Nanobody variants against thiol peroxidase

A proline in a surface loop marks this site on thiol peroxidase, an atypical 2-Cys peroxiredoxin from Burkholderiales. A glycine follows it in the chain, and helices, strands and other loops make up the surrounding surface. The binder is a nanobody (VHH) of 119 residues.

Target sequence: MTRLTLKGTPVYTEGHLPVVGHEAPKFTLTGKDLVDVGLEQFGMQRKLLNIVPSLEMPTCAASLRRFNDHARQTPGTVVLSISHDLPFATQSRIDAAQLDRVVALSLFRSPHFARAYGVDIVSGPLKGLTARAVLVLDGHNRVLHAQLVREITDEPDYALAAAALTRSC

Starting nanobody: EVQLVESGGGLVQPGGSLTLSCAASGSSSRDYEVAWYRQAPGKKRELVAGITSSGIQLYMDSVKGRFTISRDNAKNSVYLQMNSLRAEDTAVYYCAAKRIGSWGSLTYWGQGTLVTVSS

Co-folded model of the target and the binder:
Amino acid sequence: MTRLTLKGTPVYTEGHLPVVGHEAPKFTLTGKDLVDVGLEQFGMQRKLLNIVPSLEMPTCAASLRRFNDHARQTPGTVVLSISHDLPFATQSRIDAAQLDRVVALSLFRSPHFARAYGVDIVSGPLKGLTARAVLVLDGHNRVLHAQLVREITDEPDYALAAAALTRSC
Amino acid sequence: EVQLVESGGGLVQPGGSLTLSCAASGSSSRDYEVAWYRQAPGKKRELVAGITSSGIQLYMDSVKGRFTISRDNAKNSVYLQMNSLRAEDTAVYYCAAKRIGSWGSLTYWGQGTLVTVSS
């Protein structure tokens, strides 16, 4: 178990965040139009995984915009926003905000993802949602950067994530 | 649909230079971003550099300062100027194009061009 906080109150997650240098766990999540989307479909692009409890939380929404803006400046990369939100809700938010570089993926019918990525909240009012995490994967889905956000309402380290998108190896 | 053809590969001595070209054909109502990848013998294919339709450039740290990516929209071509070449740059180089706004893995690939850096 990993100890995090929600506004200072202890929150526990199960599983372990993927380790830099290792291959990221494979997944199949639900994308636009309820289509199953596997990690392998993003091919050789570098992937930024933006894992959040819900895009309805303000700092999660802010992160999504920030990463979309960065992705516009980083050809050869893709941002995957991952949450329990239903595909309809996340796509509506992305369309309304004109976030054209983000792929919204829902884990609403993917029961193993949160534990495989070490983000499964098992205590407190957010039980059943994910913690906040940012991962950067290379074209072969090896982990270049991994951050589990210790206070769930905090924003991730954008500069470290951005640096990982250009890191060789 | 888009077809990509790479050219300009060859044999060059360490410290030398080459210019790779990626010529695109086909029509599109949407912007494309283009990226160069390379695959060295016995290694996995890796990202090298990319350029957006508006000309914003990205370089992996291993090539920054030595390689320059550019595009000529009139010729529908993208170029990779490679300077100060090293033995480690020996690889098959591929260009790939991604339509902006496309969902998923809709990426078009060229056939590749071989670059050998050897004394």

Every structure and outcome here is a computed prediction, with no laboratory measurement of affinity behind it. Residues are numbered sequentially along each chain, not by an antibody scheme. Each candidate is made from the parent, the best design so far, and is compared with it.

1. The binder's S53 lies in CDR2 and has no lasting contact with the target. In predicted binding, is S53→G an improvement or a regression over the parent? Neither; it performs about on par. The glycine makes no steady contact either, so the serine hydroxyl probably contributes little to the interface. The starting design remains the parent.

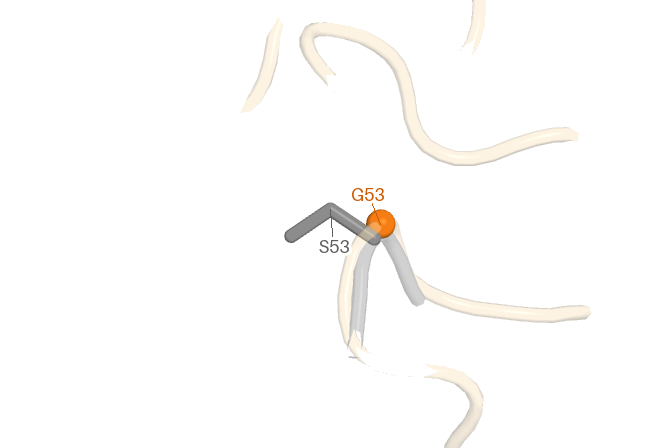
Close-up of S53→G, with the old side chain gray and the new residue orange; target residues, blue in the close-ups, are too distant to appear here. Throughout, dashed lines are the polar contacts of just the one model drawn; some don't hold up in repeat predictions, and the text doesn't count them.

2. In CDR1, the binder's E33 rests against the target's P75 and hydrogen-bonds to the backbone of G76. Is the target expected to be bound less tightly after E33→I? Yes, much less tightly, and E33 stays. The candidate cannot be placed reliably on the target. Isoleucine offers a nonpolar surface to the proline, but its side chain cannot hydrogen-bond to the loop, which may explain the loss.

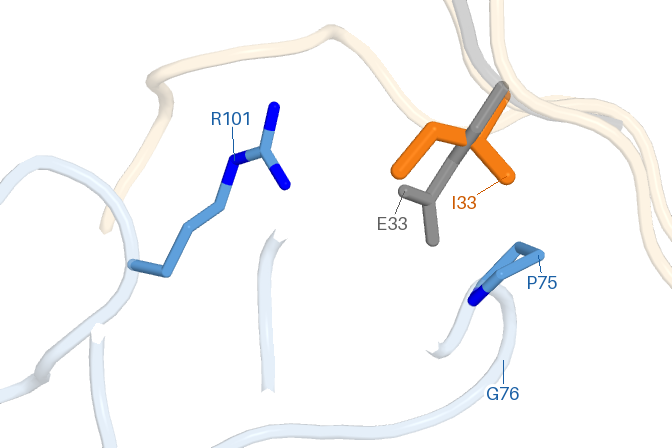
E33→I laid onto the parent's pose, with target residues P75, G76 and R101.

3. The binder's I56, in CDR2, lies against Q73 in a target helix. Does the I56→L candidate hold onto the target as well as the parent in the model? No, it holds on less well and is set aside. Its bound position is uncertain. The two side chains are equal in size and similarly hydrophobic, so the difference may lie in shape: isoleucine branches next to the backbone, and leucine one carbon further out.

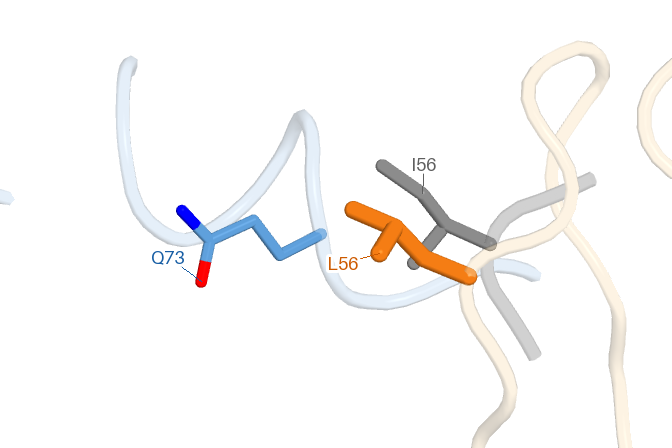
I56→L beside the target's Q73.

4. E33→G removes the CDR1 side chain that meets the target's P75 and bonds to the G76 backbone. Is the mutation worth making? Probably not; binding is predicted to fall sharply. No dependable arrangement of the complex emerges. Glycine adds no bulk, so crowding cannot account for both this result and the isoleucine one. Loss of the glutamate's polar contact is a likelier common cause.

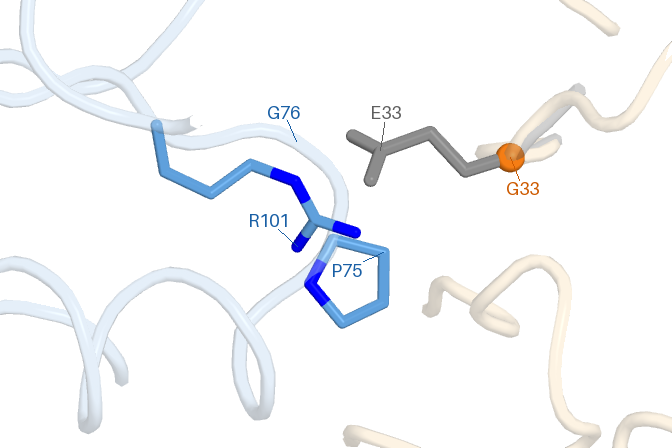
E33→G superimposed on the parent's pose, near target residues P75, G76 and R101.

5. The binder's L58, in CDR2, sits against the target's T74, P75 and T166. Is L58→G a step forward or back in predicted binding? A step forward, and this candidate becomes the parent. G58 only grazes the target's Q73 and P75, and elsewhere the binder's S105 loses its packing against the target's Q41. The contacts do not explain the gain, though removing the leucine may relieve crowding or let CDR2 settle differently.

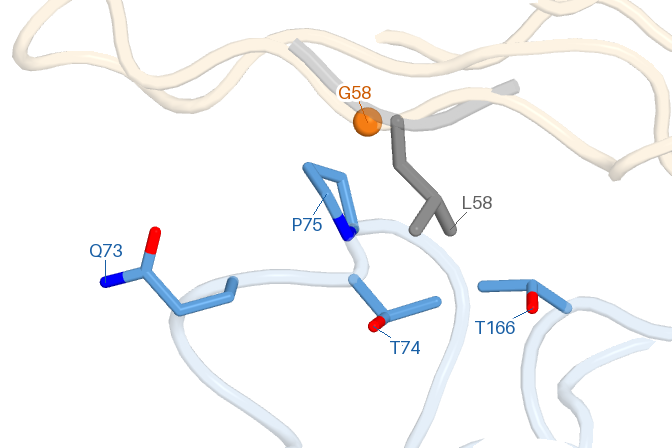
L58→G with target residues Q73, T74, P75 and T166.

6. The binder's G50, also in CDR2, just brushes the target's P75. Will the modelled hold on the target be looser after G50→A? Yes, far looser, so the glycine is kept. The candidate finds no convincing bound position. Alanine adds only a methyl group, which suggests either very little room near the proline or a backbone that needs glycine's freedom.

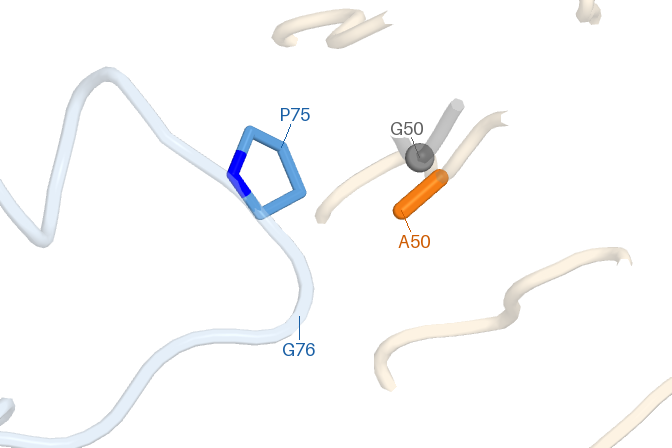
G50→A next to the target's P75 and G76.

7. Next along CDR2, the binder's I51 makes only glancing contact with the target's P75. Is the I51→L candidate predicted to hold on as well as before? No, it holds on much less well, and the parent stands. Its placement on the target is unreliable. So faint a contact hardly explains so large a drop. This position usually faces into a nanobody's core, so the altered branching may disturb the support for CDR2.

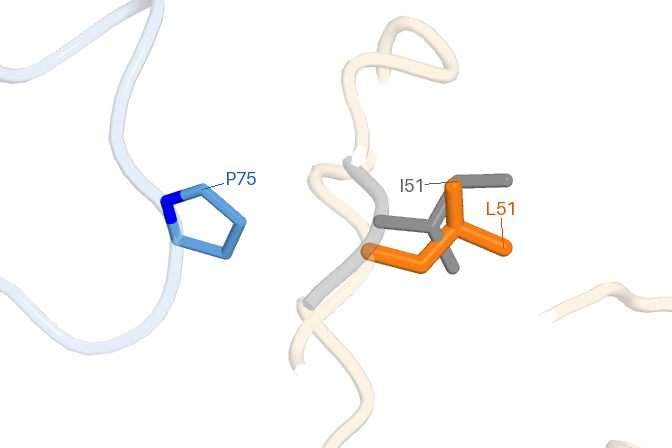
I51→L with the target's P75.

8. In the current parent, W103 of CDR3 lies against the target's hydrophobic V37, F42 and V103. Is W103→D worth it? Probably not; binding is expected to weaken, and W103 stays. The aspartate only skims the target's Q41 and F42. A short, charged side chain is presumably a poor replacement for a broad aromatic ring on a nonpolar patch.

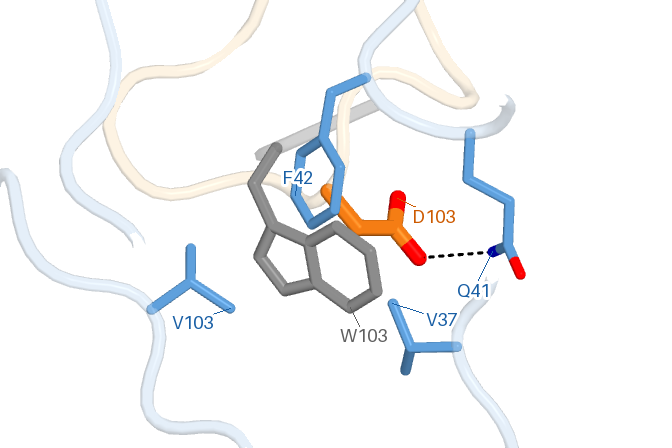
W103→D among target residues V37, Q41, F42 and V103.

9. The binder's E33 still meets the target's P75 and the G76 backbone, and in this parent it also forms a salt bridge with the target's R101. For computed binding, is E33→Y an improvement or a regression? A large regression, and it is not carried forward. The model gives no trustworthy complex. Tyrosine can hydrogen-bond, but it is bulky and neutral, so a polar group alone seems insufficient without glutamate's charge and reach.

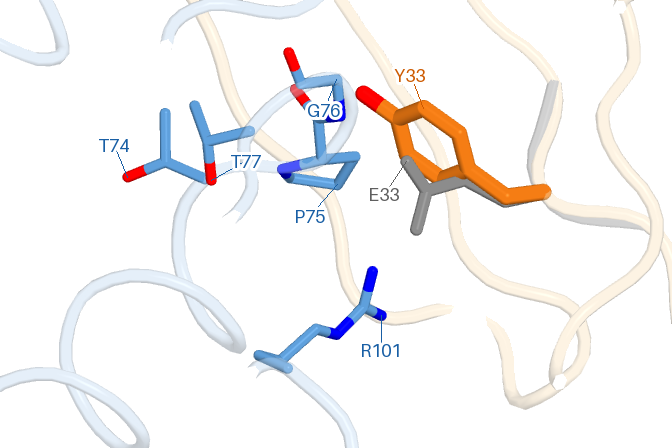
E33→Y laid onto the parent's pose, with target residues T74, P75, G76, T77 and R101.

10. G50→E puts a long acidic side chain where the binder's glycine lightly touches the target's P75. Is the target predicted to be bound less tightly? Yes, much less tightly, and the parent is unchanged. No clear binding geometry results. Burying a charge could add to the cost, but neutral alanine also fares badly, so the simpler inference is that this position has little tolerance for a side chain.

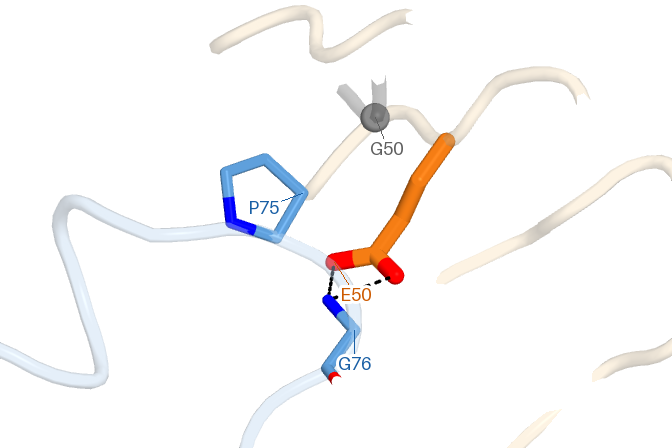
G50→E beside target residues P75 and G76.

11. E33→T places a small hydroxyl-bearing residue where the binder's glutamate engages the target's P75, G76 and R101. Does the modelled candidate keep the parent's grip? No, it holds on far less well and is dropped. Where it would sit is unresolved. Threonine is polar, but it cannot form a salt bridge and is probably too short to reproduce the bond to the loop backbone.

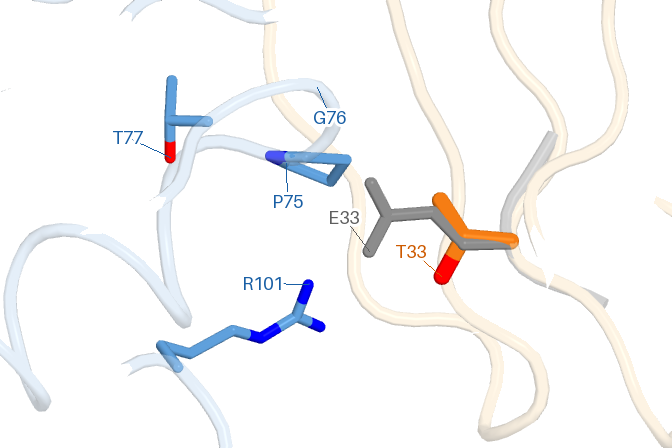
E33→T overlaid on the parent's pose, with target residues P75, G76, T77 and R101.

12. W103→T replaces the CDR3 ring that covers the target's V37, F42 and V103 with a small, neutral side chain. Is that worthwhile? Probably not; a fall in binding is predicted, and the tryptophan is retained. Threonine keeps contact with the target's V103 alone. Since both a neutral and a charged replacement do worse, lost nonpolar coverage is a likelier explanation than charge by itself.

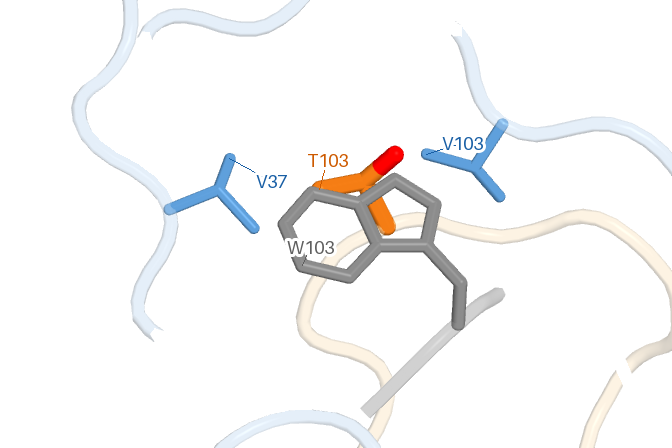
W103→T, with the parent laid onto the new pose and target residues V37 and V103 drawn.

13. E33→L exchanges the binder's glutamate, which contacts the target's P75, G76 and R101, for a hydrocarbon side chain of similar size. Does predicted binding improve or regress? It regresses greatly, so E33 remains. The candidate has no well-defined place on the target. As with the other replacements here, the missing carboxylate is the probable cause, and roughly matching its volume does not compensate.

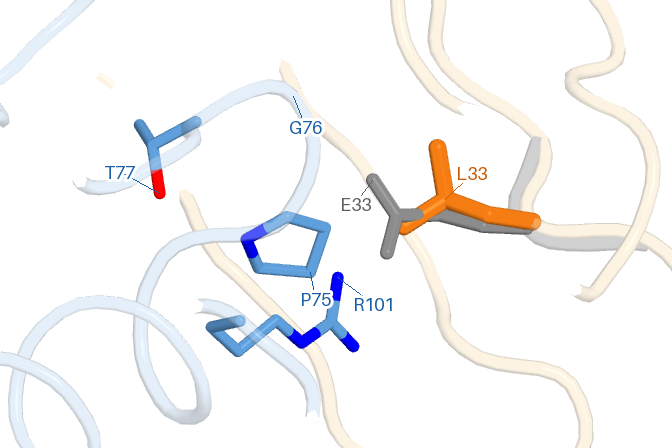
E33→L placed on the parent's pose, with target residues P75, G76, T77 and R101.

14. The binder's G101, in CDR3, makes no consistent contact with the target. Should we expect the target to be bound less tightly after G101→L? No, much more tightly by prediction, and this candidate becomes the parent, with G58 retained. The leucine itself only brushes the target's F42 and V103, but contacts around it shift. The binder's I100 now lies against the target's V78 and R101, and the binder's S102 against the target's K32. Meanwhile, the binder's W103 leaves the target's V37 and F42, and framework residue L47 loses its contact with the target's G76. Replacing a flexible glycine may favor a CDR3 shape that fits the target better overall.

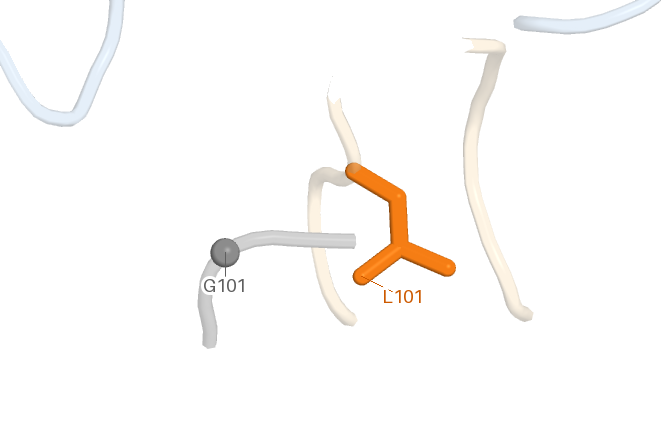
G101→L, with the parent laid onto the new pose and no target residue near enough to be drawn.

15. The binder's K98, in CDR3, both rests against and hydrogen-bonds to the target's Q45. Is K98→F worth making? Probably, yes. A gain in binding is predicted, and the mutation is kept. Phenylalanine gives up the hydrogen bond but stays against Q45 and also lies on the target's G76. A flat ring may suit the glutamine amide and the exposed glycine backbone, while avoiding the cost of partly burying lysine's charge.

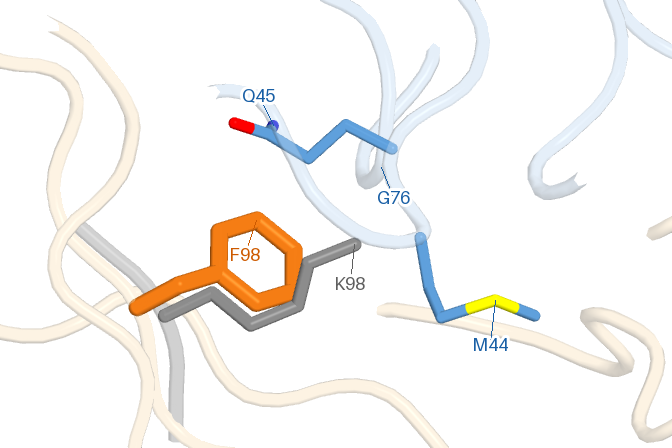
K98→F with target residues M44, Q45 and G76.

The best design combines L58→G, G101→L and K98→F. It ranks far above the start in predicted binding, and its interface is modelled with confidence.

Final nanobody: EVQLVESGGGLVQPGGSLTLSCAASGSSSRDYEVAWYRQAPGKKRELVAGITSSGIQGYMDSVKGRFTISRDNAKNSVYLQMNSLRAEDTAVYYCAAFRILSWGSLTYWGQGTLVTVSS

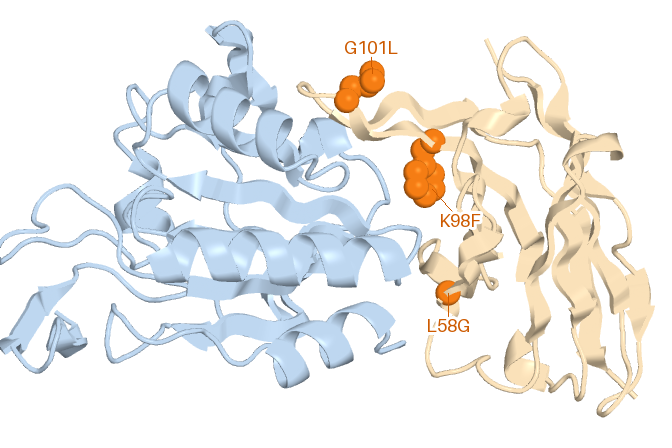
The whole final complex, with the target pale blue, the binder pale orange and the side chains that differ from the start as orange spheres.

The predictions favor a binder fitted closely to the target's P75 and G76 loop. Binder position 33 calls for glutamate, which lies on the proline, bonds to the G76 backbone and pairs with the target's R101; nonpolar, aromatic, small polar and glycine replacements all do far worse. In CDR2, the predictions favor glycine at 50 and 58 and isoleucine over leucine at 51 and 56, while 53 accepts serine or glycine.

In CDR3, they favor phenylalanine over lysine at 98 and leucine over glycine at 101, with the neighboring I100 against the target's V78 and R101. Tryptophan at 103 is preferred to aspartate or threonine, although that comparison precedes the other CDR3 mutations, and in the final model W103 contacts the target through a backbone hydrogen bond to Q41.

The framework also carries part of the modelled interface, though no candidate tests it. Its Y37, R45 and W109 gather around the target's M44, and its M60, D61 and S62 run along the target's T166 and S168. Above all, the predictions advise against removing the binder's carboxylate at 33, adding a side chain at 50 or changing the branching at 51.